# Side-chain choices for a minibinder against a cupin

How can a small helical protein grip a surface where oily side chains lie among charged and hydrogen-bonding groups? That is the problem posed by this site on a cupin from Aquificota, formed by several strands and their neighboring loops. Covering nonpolar surface generally favors association, but a polar group that loses its water usually needs a new partner.

The target sequence is: MAQVVSTQEREFSPLSPTKKVLLNQEGLRSILFCLKEGQRIPLHTSPYRVITLVLSGRGMFFLGSEENSVELKEGDYVFYERQEPHGFYALEDMVVLAFVF

The starting binder, 73 residues long, is: EKDELIAKLSPEARGYQMAYFVLSLDFDDPESEEELFSILRTSKTDEEIKAKIQALIDRVKKKIAADAARVNS

The two are predicted to dock like this:
Amino acid sequence: MAQVVSTQEREFSPLSPTKKVLLNQEGLRSILFCLKEGQRIPLHTSPYRVITLVLSGRGMFFLGSEENSVELKEGDYVFYERQEPHGFYALEDMVVLAFVF
Amino acid sequence: EKDELIAKLSPEARGYQMAYFVLSLDFDDPESEEELFSILRTSKTDEEIKAKIQALIDRVKKKIAADAARVNS
Repeated sequence: MAQVVSTQEREFSPLSPTKKVLLNQEGLRSILFCLKEGQRIPLHTSPYRVITLVLSGRGMFFLGSEENSVELKEGDYVFYERQEPHGFYALEDMVVLAFVF
Repeated sequence: EKDELIAKLSPEARGYQMAYFVLSLDFDDPESEEELFSILRTSKTDEEIKAKIQALIDRVKKKIAADAARVNS
């Protein structure tokens, strides 16, 4: 059955990135991250495939390593394979929607 | 309250809390998150915090592995 999900309730913290799970079904999660300028989701791996989409702002996204990064802005997304190292940091206040499957 | 609990941690204990946070990024487990903050709230020493967070991380890694095996099968 379809579920309607909003990404408009955006909460930032001056101390750390915030994380809000918007959808959690077997085999699919969507997660909203809000980062103040300079905040970071450190490089990490997971056993899931991940798509990260920038909804607002811009940031640097790690592609397998911190030395291999690209700037993404509103409307851009990146796909990560299982076990591919990923992470990002905000160049300005940034909102990221992640799909984990 | 959660931000205050994190702000009080020693640099080393904050490293363990951050390791849990990173582990939790692609996995939703409200029970383990509650356990994390219970550890921060009730532990009396830095060594107790570090040991308990490490044990929590180990258990969550197991949960992730089981979930991923189910999803990826």

All structures and effects on binding described here come from calculation, not experiment. Each variant is made from, and compared with, the best design so far, called the parent. Changes are always in the binder, and target residues are identified as such.

## The central loop and the end of helix 2

What happens with phenylalanine in place of Asp26 and leucine in place of Val71?

Result: The pair is predicted to weaken binding and is set aside. From the binder's central loop, Asp26 hydrogen-bonds to target His44, Ser46 and His86. Phenylalanine keeps the backbone bond to target Arg29 but replaces those polar links with packing, and the backbone bonds from binder Ser24 and Phe27 to target Lys19 disappear. In helix 4, Leu71 stays against target Gly27 and also reaches target Glu26 and Tyr48. The lost hydrogen bonds are a likely cost, though neither change is tested alone.

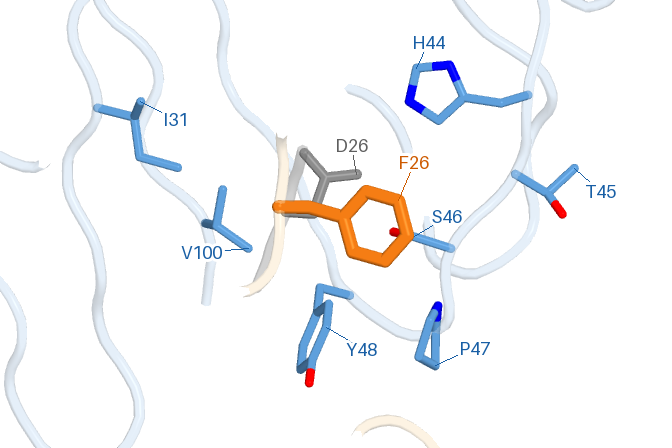
Phenylalanine (orange) in place of Asp26 (gray), with target residues in blue, including His44, Ser46, Tyr48 and Val100. These views use one predicted model apiece and draw its polar contacts as dashes; the text counts only contacts that most of the models share.

How does the binder fare with alanine in place of Leu25?

Result: This variant is favored by the calculation and becomes the parent. At the end of helix 2, leucine lies against target Phe33, Ile41 and His44, whereas alanine keeps only the Phe33 contact. Touching more of the target is thus no guarantee of a better design. Leucine may fit this spot awkwardly, although the contacts alone do not explain the gain.

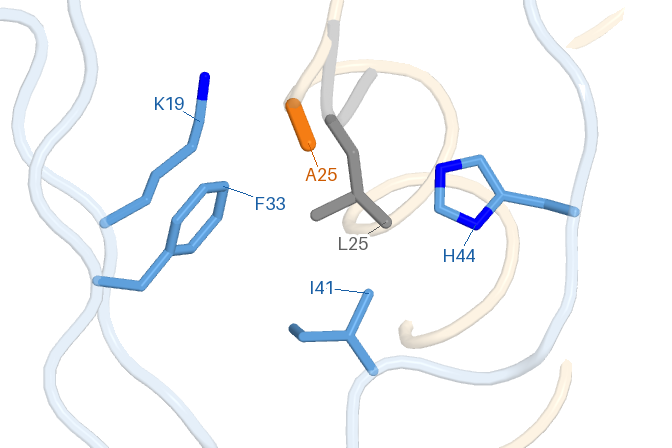
Alanine in place of Leu25, beside target Lys19, Phe33, Ile41 and His44.

## The surrounding helices

What does tyrosine in place of Ile64 do?

Result: The change is predicted to be damaging, so isoleucine stays. Ile64, in helix 4, rests on Pro47 and Tyr48 of a target loop, while tyrosine finds no lasting contact with the target. Other interactions also lapse, including the hydrogen bond from binder Asp3 to target Ser13. The long, flat side chain apparently cannot settle where the compact, branched one does.

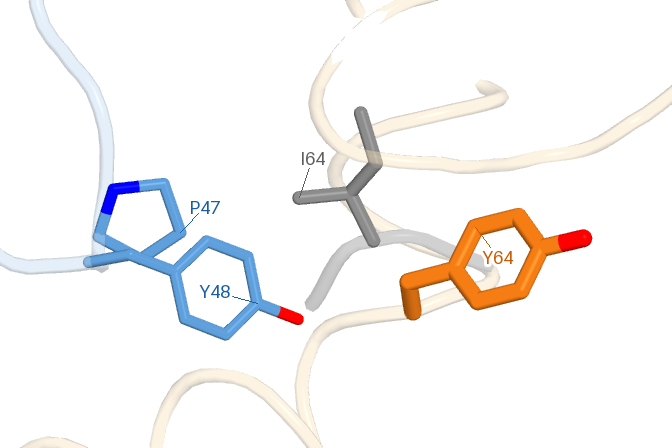
Tyrosine in place of Ile64, with target Pro47 and Tyr48.

What follows from arginine in place of Lys2 together with alanine in place of Ser32?

Result: The pair is predicted to be neutral and is not carried forward. Position 2 in helix 1 and position 32 in helix 3 have no persistent contact with the target before or after, which fits the lack of effect.

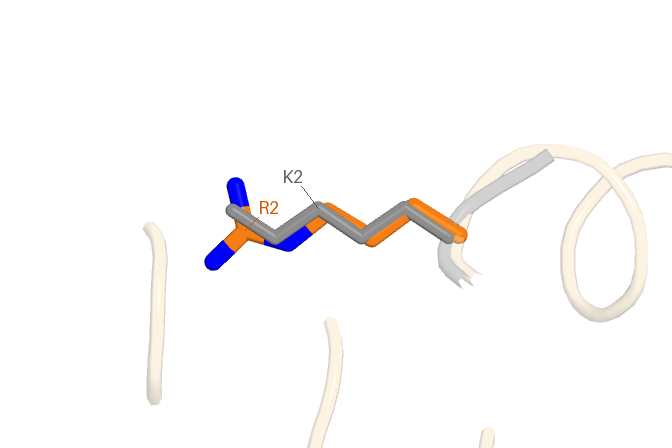
Arginine in place of Lys2, with no target residue near enough to be drawn.

And leucine in place of Ile6, combined with lysine in place of Glu12?

Result: Together they are predicted to strengthen binding, and both enter the parent. Ile6 in helix 1 has no stable target contact, and leucine only grazes target Leu15 and Ser16. Position 12 in helix 2 reverses its charge without engaging the target, while binder Ala25 loosens its contact with target Phe33. These small shifts do not explain the gain, and the credit cannot go to either change alone.

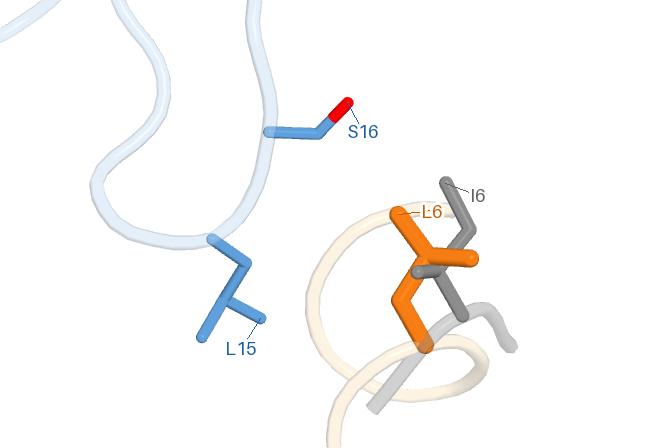
Leucine in place of Ile6, near target Leu15 and Ser16.

## Where helices 2 and 4 meet the target

What is the effect of threonine in place of Ala25?

Result: By the model, this variant is less likely to bind, and alanine is kept. In the parent, Ala25 only brushes the target. Threonine presses against target Phe33 and Ile41 and hydrogen-bonds to target His44. Next door, binder Asp26 gains a bond to that histidine but loses contact with target Val100. The added contacts may not repay the cost of burying a hydroxyl or shifting the loop.

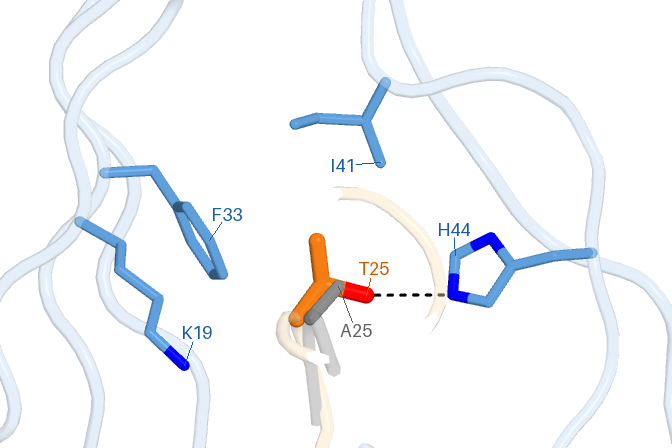
Threonine in place of Ala25, beside target Lys19, Phe33, Ile41 and His44.

How does tyrosine in place of Asp67 compare with the parent?

Result: It is strongly disfavored by the calculation and is dropped. Asp67, in helix 4, forms a salt bridge with target Arg29 and a hydrogen bond with target Tyr48. Tyrosine gives these up to lie against target Pro47 and Tyr48, and binder Ser24 and Phe27 lose their backbone bonds to target Lys19. An uncharged ring seems a poor substitute for a carboxylate facing arginine.

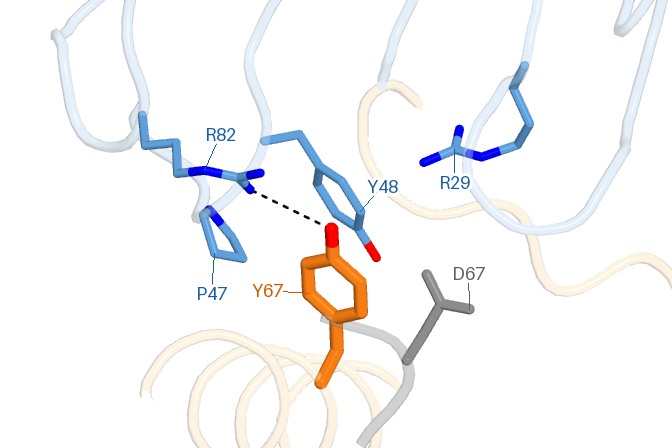
Tyrosine in place of Asp67, with target Arg29, Pro47, Tyr48 and Arg82.

What about phenylalanine in place of Ile64?

Result: This change is predicted to weaken binding greatly, and the parent stands. Phenylalanine retains isoleucine's contacts with target Pro47 and Tyr48 and adds target Ser46, while binder Asp3 slips off target Leu15. Those contacts hardly account for so large a penalty. Taken with the tyrosine variant, the outcome suggests that an aromatic ring does not suit this space.

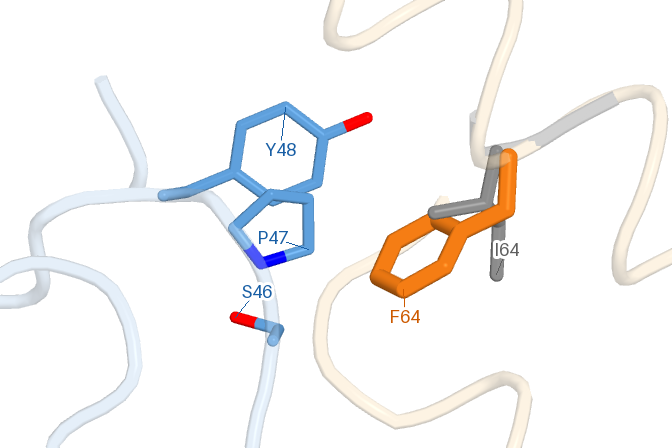
Phenylalanine in place of Ile64, next to target Ser46, Pro47 and Tyr48.

## In and around the central loop

What comes of alanine in place of Leu23?

Result: The change is predicted to be beneficial and is carried forward. Neither side chain at this helix 2 position holds a contact with the target. Nearby, however, binder Asp26 gains a hydrogen bond to target His44, and binder Phe27 comes to rest against target Arg29. The effect is probably indirect, with the smaller residue perhaps letting the loop sit differently.

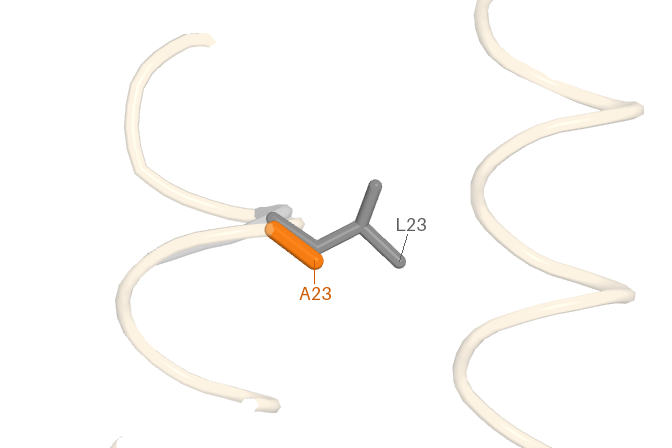
Alanine in place of Leu23, with no target residue within drawing range.

How does alanine in place of Ser32 behave on its own?

Result: It is predicted to be tolerated, with no advantage, so serine remains. Position 32 again stays clear of the target. The bond from binder Asp26 to target His44 disappears, which suggests that this particular bond does not decide the outcome.

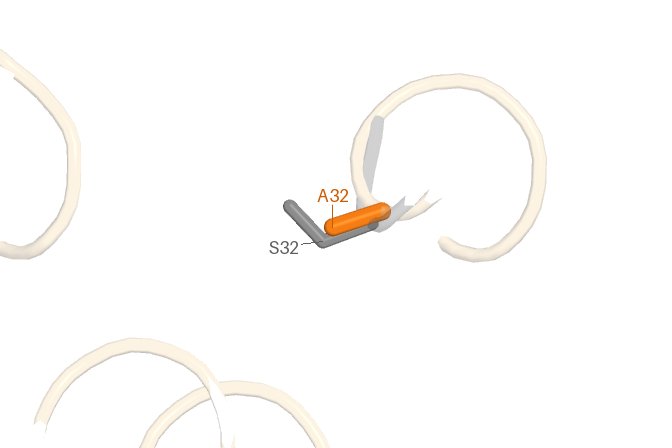
Alanine in place of Ser32, with no target residue close enough to show.

What happens with isoleucine in place of Ala25?

Result: The model finds this variant about as likely to bind as the parent, which is retained. Isoleucine turns alanine's faint contacts into packing against target Phe33, Ile41 and His44, and adds a backbone bond to target Lys19. Meanwhile binder Asp26 loses its bonds to target His44 and His86, so gains and losses may cancel. Since isoleucine matches alanine where leucine and threonine fall short, size alone cannot be the rule here.

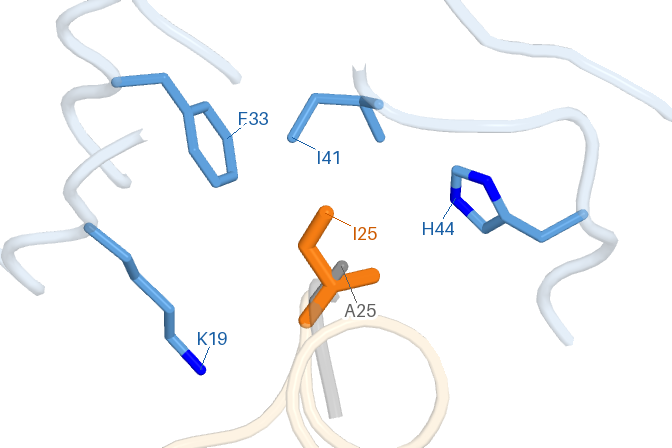
Isoleucine in place of Ala25, beside target Lys19, Phe33, Ile41 and His44.

What does threonine in place of Ser24 do?

Result: The prediction is neutral, and the change is not kept. Both residues bond to target Lys19 through the backbone, an interaction that can evidently accommodate an extra methyl group. Target His44 gains a contact with binder Ala25 and loses its bond to binder Asp26.

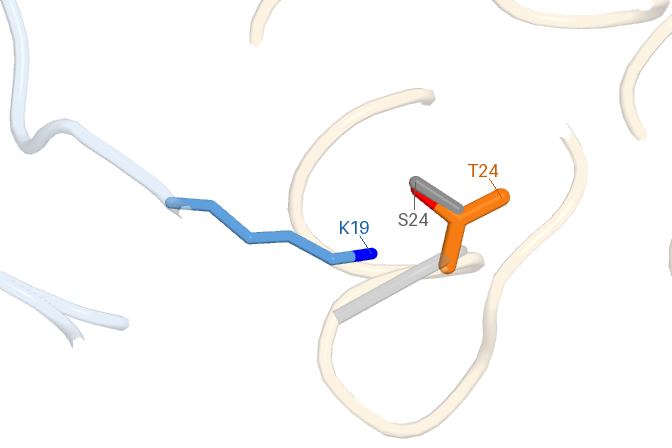
Threonine in place of Ser24, with target Lys19.

How does the loop respond to proline in place of Asp28?

Result: Proline is predicted to be deleterious, so aspartate stays. Asp28 touches target Val21 and hydrogen-bonds to target Asn24, whereas proline sits against target Val21 and Ile31 without that bond. Although some new contacts form nearby, the backbone bonds from binder Asp26 to target Arg29 and from binder Phe27 to target Lys19 are lost. Proline's ring restricts the backbone and may pull the loop out of alignment with the target strands.

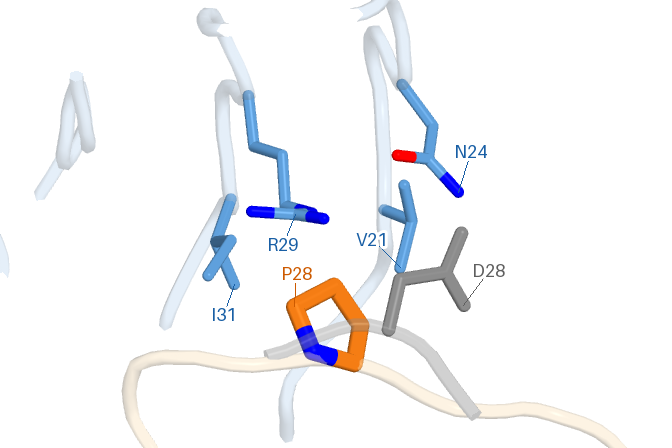
Proline in place of Asp28, among target Val21, Asn24, Arg29 and Ile31.

## Helix 4, the loop and helix 1

What is the effect of leucine in place of Ile64?

Result: Leucine is disfavored by the calculation and is not adopted. It meets target Pro47 and Tyr48 just as isoleucine does, and the only contact lost is between binder Asp3 and target Leu15. The contacts offer little explanation. Isoleucine branches closer to the backbone than leucine or either aromatic replacement, so its precise shape may matter.

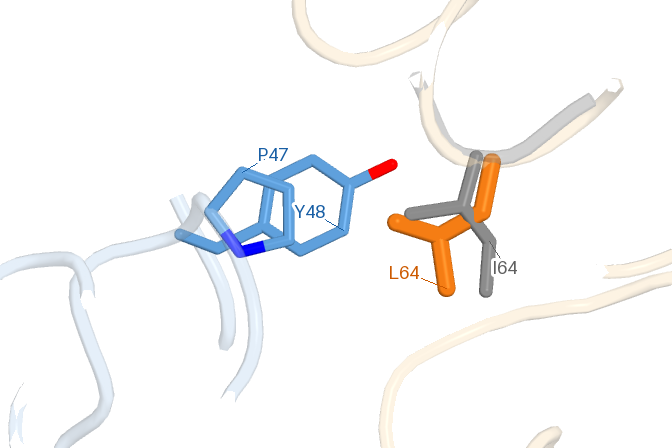
Leucine in place of Ile64, next to target Pro47 and Tyr48.

What follows from tyrosine in place of Phe27 with leucine in place of Asp28?

Result: The pair is predicted to be highly damaging, and neither change is kept. Tyr27 preserves the backbone bond to target Lys19 and the contact with target Arg29. Leu28 still touches target Val21 and Asn24 but lacks the hydrogen bond to the latter, and binder Asp26 loses its bond to target His44. As with proline, leaving target Asn24 without its partner may be costly, though the new hydroxyl at position 27 could also contribute.

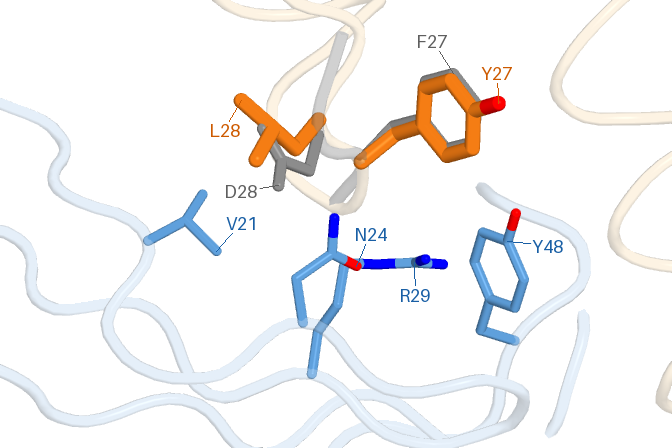
Tyrosine in place of Phe27 and leucine in place of Asp28, with target Val21, Asn24, Arg29 and Tyr48.

How does glutamine in place of Asn72 fare?

Result: The calculation neither favors nor disfavors it, leaving the parent unchanged. In this parent Asn72 only skims target Pro47 and Arg82. The longer glutamine hydrogen-bonds to the proline's backbone and leans on the arginine. So near the binder's end, such contacts may be worth little more than the interactions with water they replace.

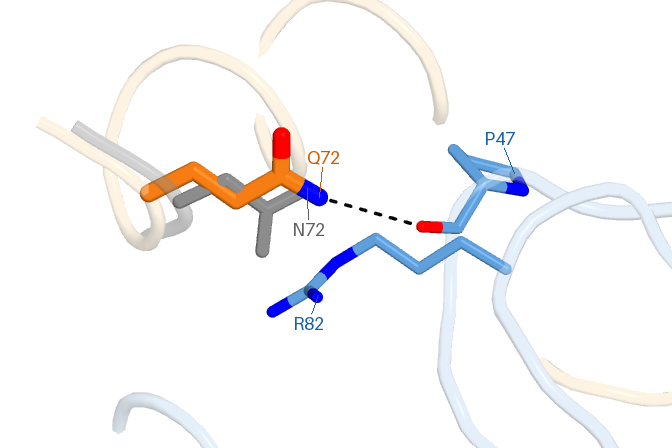
Glutamine in place of Asn72, near target Pro47 and Arg82.

What about valine in place of Phe27 alongside leucine in place of Asp67?

Result: This variant is far less likely to bind, by the model, and is set aside. Val27 keeps the backbone bond to target Lys19 but no longer lies against target Arg29. Leu67 loses both the salt bridge to that arginine and the hydrogen bond to target Tyr48, and binder Val71 leaves target Gly27. The earlier tyrosine at position 67 makes loss of the carboxylate a plausible cause, but valine's share is unknown.

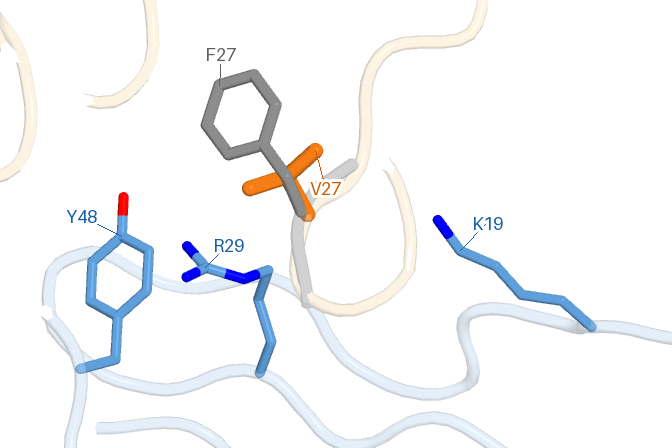
Valine in place of Phe27, with target Lys19, Arg29 and Tyr48.

What happens with tyrosine in place of Asp3 and aspartate in place of Phe27?

Result: The combination is predicted to weaken binding and is not retained. In helix 1, Tyr3 touches target Pro14 and Leu15 but gives up aspartate's hydrogen bond to target Ser13. Asp27 keeps the backbone bond to target Lys19 and forms a salt bridge with target Arg29, while binder Asp67 loses its own bridge to that residue. The two carboxylates may compete for the arginine, although this cannot be separated from the change at position 3.

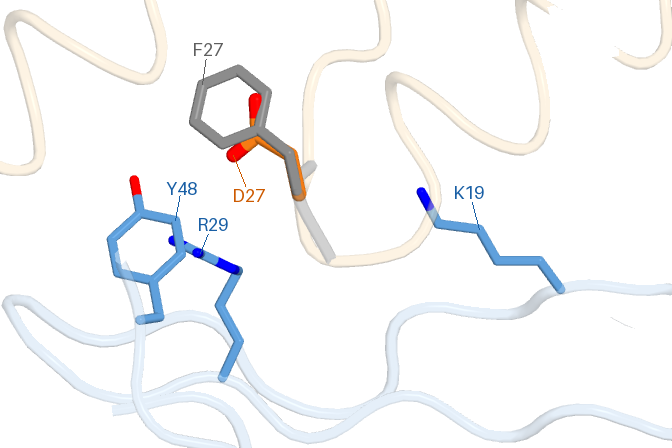
Aspartate in place of Phe27, with target Lys19, Arg29 and Tyr48.

## The interface as a whole

The best design has leucine in place of Ile6, lysine in place of Glu12, and alanine in place of both Leu23 and Leu25. The calculation strongly favors it over the start and predicts its interface with confidence.

Its sequence is: EKDELLAKLSPKARGYQMAYFVASADFDDPESEEELFSILRTSKTDEEIKAKIQALIDRVKKKIAADAARVNS

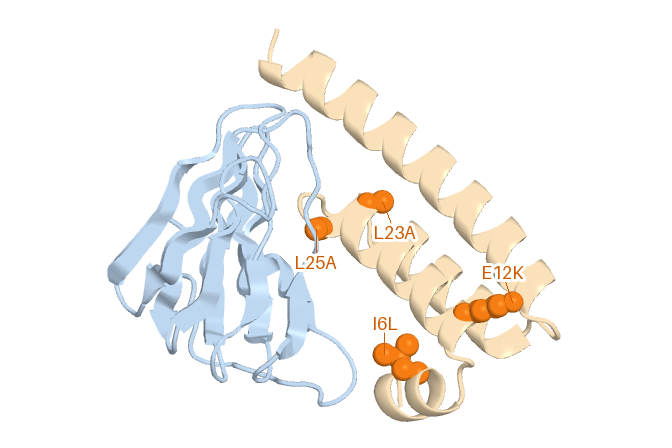
The final complex, with the target in pale blue, the binder in pale orange and side chains that differ from the start as orange spheres.

What does this target want from a binder? The predictions favor a set of well-placed aspartates: Asp26 facing target Ser46, His86 and, less consistently, His44; Asp28 beside target Asn24; and Asp67 paired with target Arg29 and Tyr48. Backbone bonds from binder positions 24, 26 and 27 to target Lys19 and Arg29 hold the central loop against the strands.

Nonpolar contacts surround this polar center. Isoleucine is the preferred residue of those tried at position 64, against target Pro47 and Tyr48. Binder Met18, Phe21 and Val22 cover the patch around target Pro17, Phe33, Ile41 and Pro42, though no variant tests them. Binder Phe27 lies against target Arg29, and its replacements are all disfavored, but only ever tested alongside another change. Alanine is favored over leucine at positions 23 and 25, with isoleucine also tolerated at 25, and Leu6 and Lys12 are favored as a pair.

The predictions argue against nonpolar or aromatic substitutes for the central aspartates, against rings or leucine at position 64, against threonine at 25 and proline at 28, and more tentatively against a second acid beside target Arg29. They favor preserving the polar pairings and the loop's fit over simply adding contact.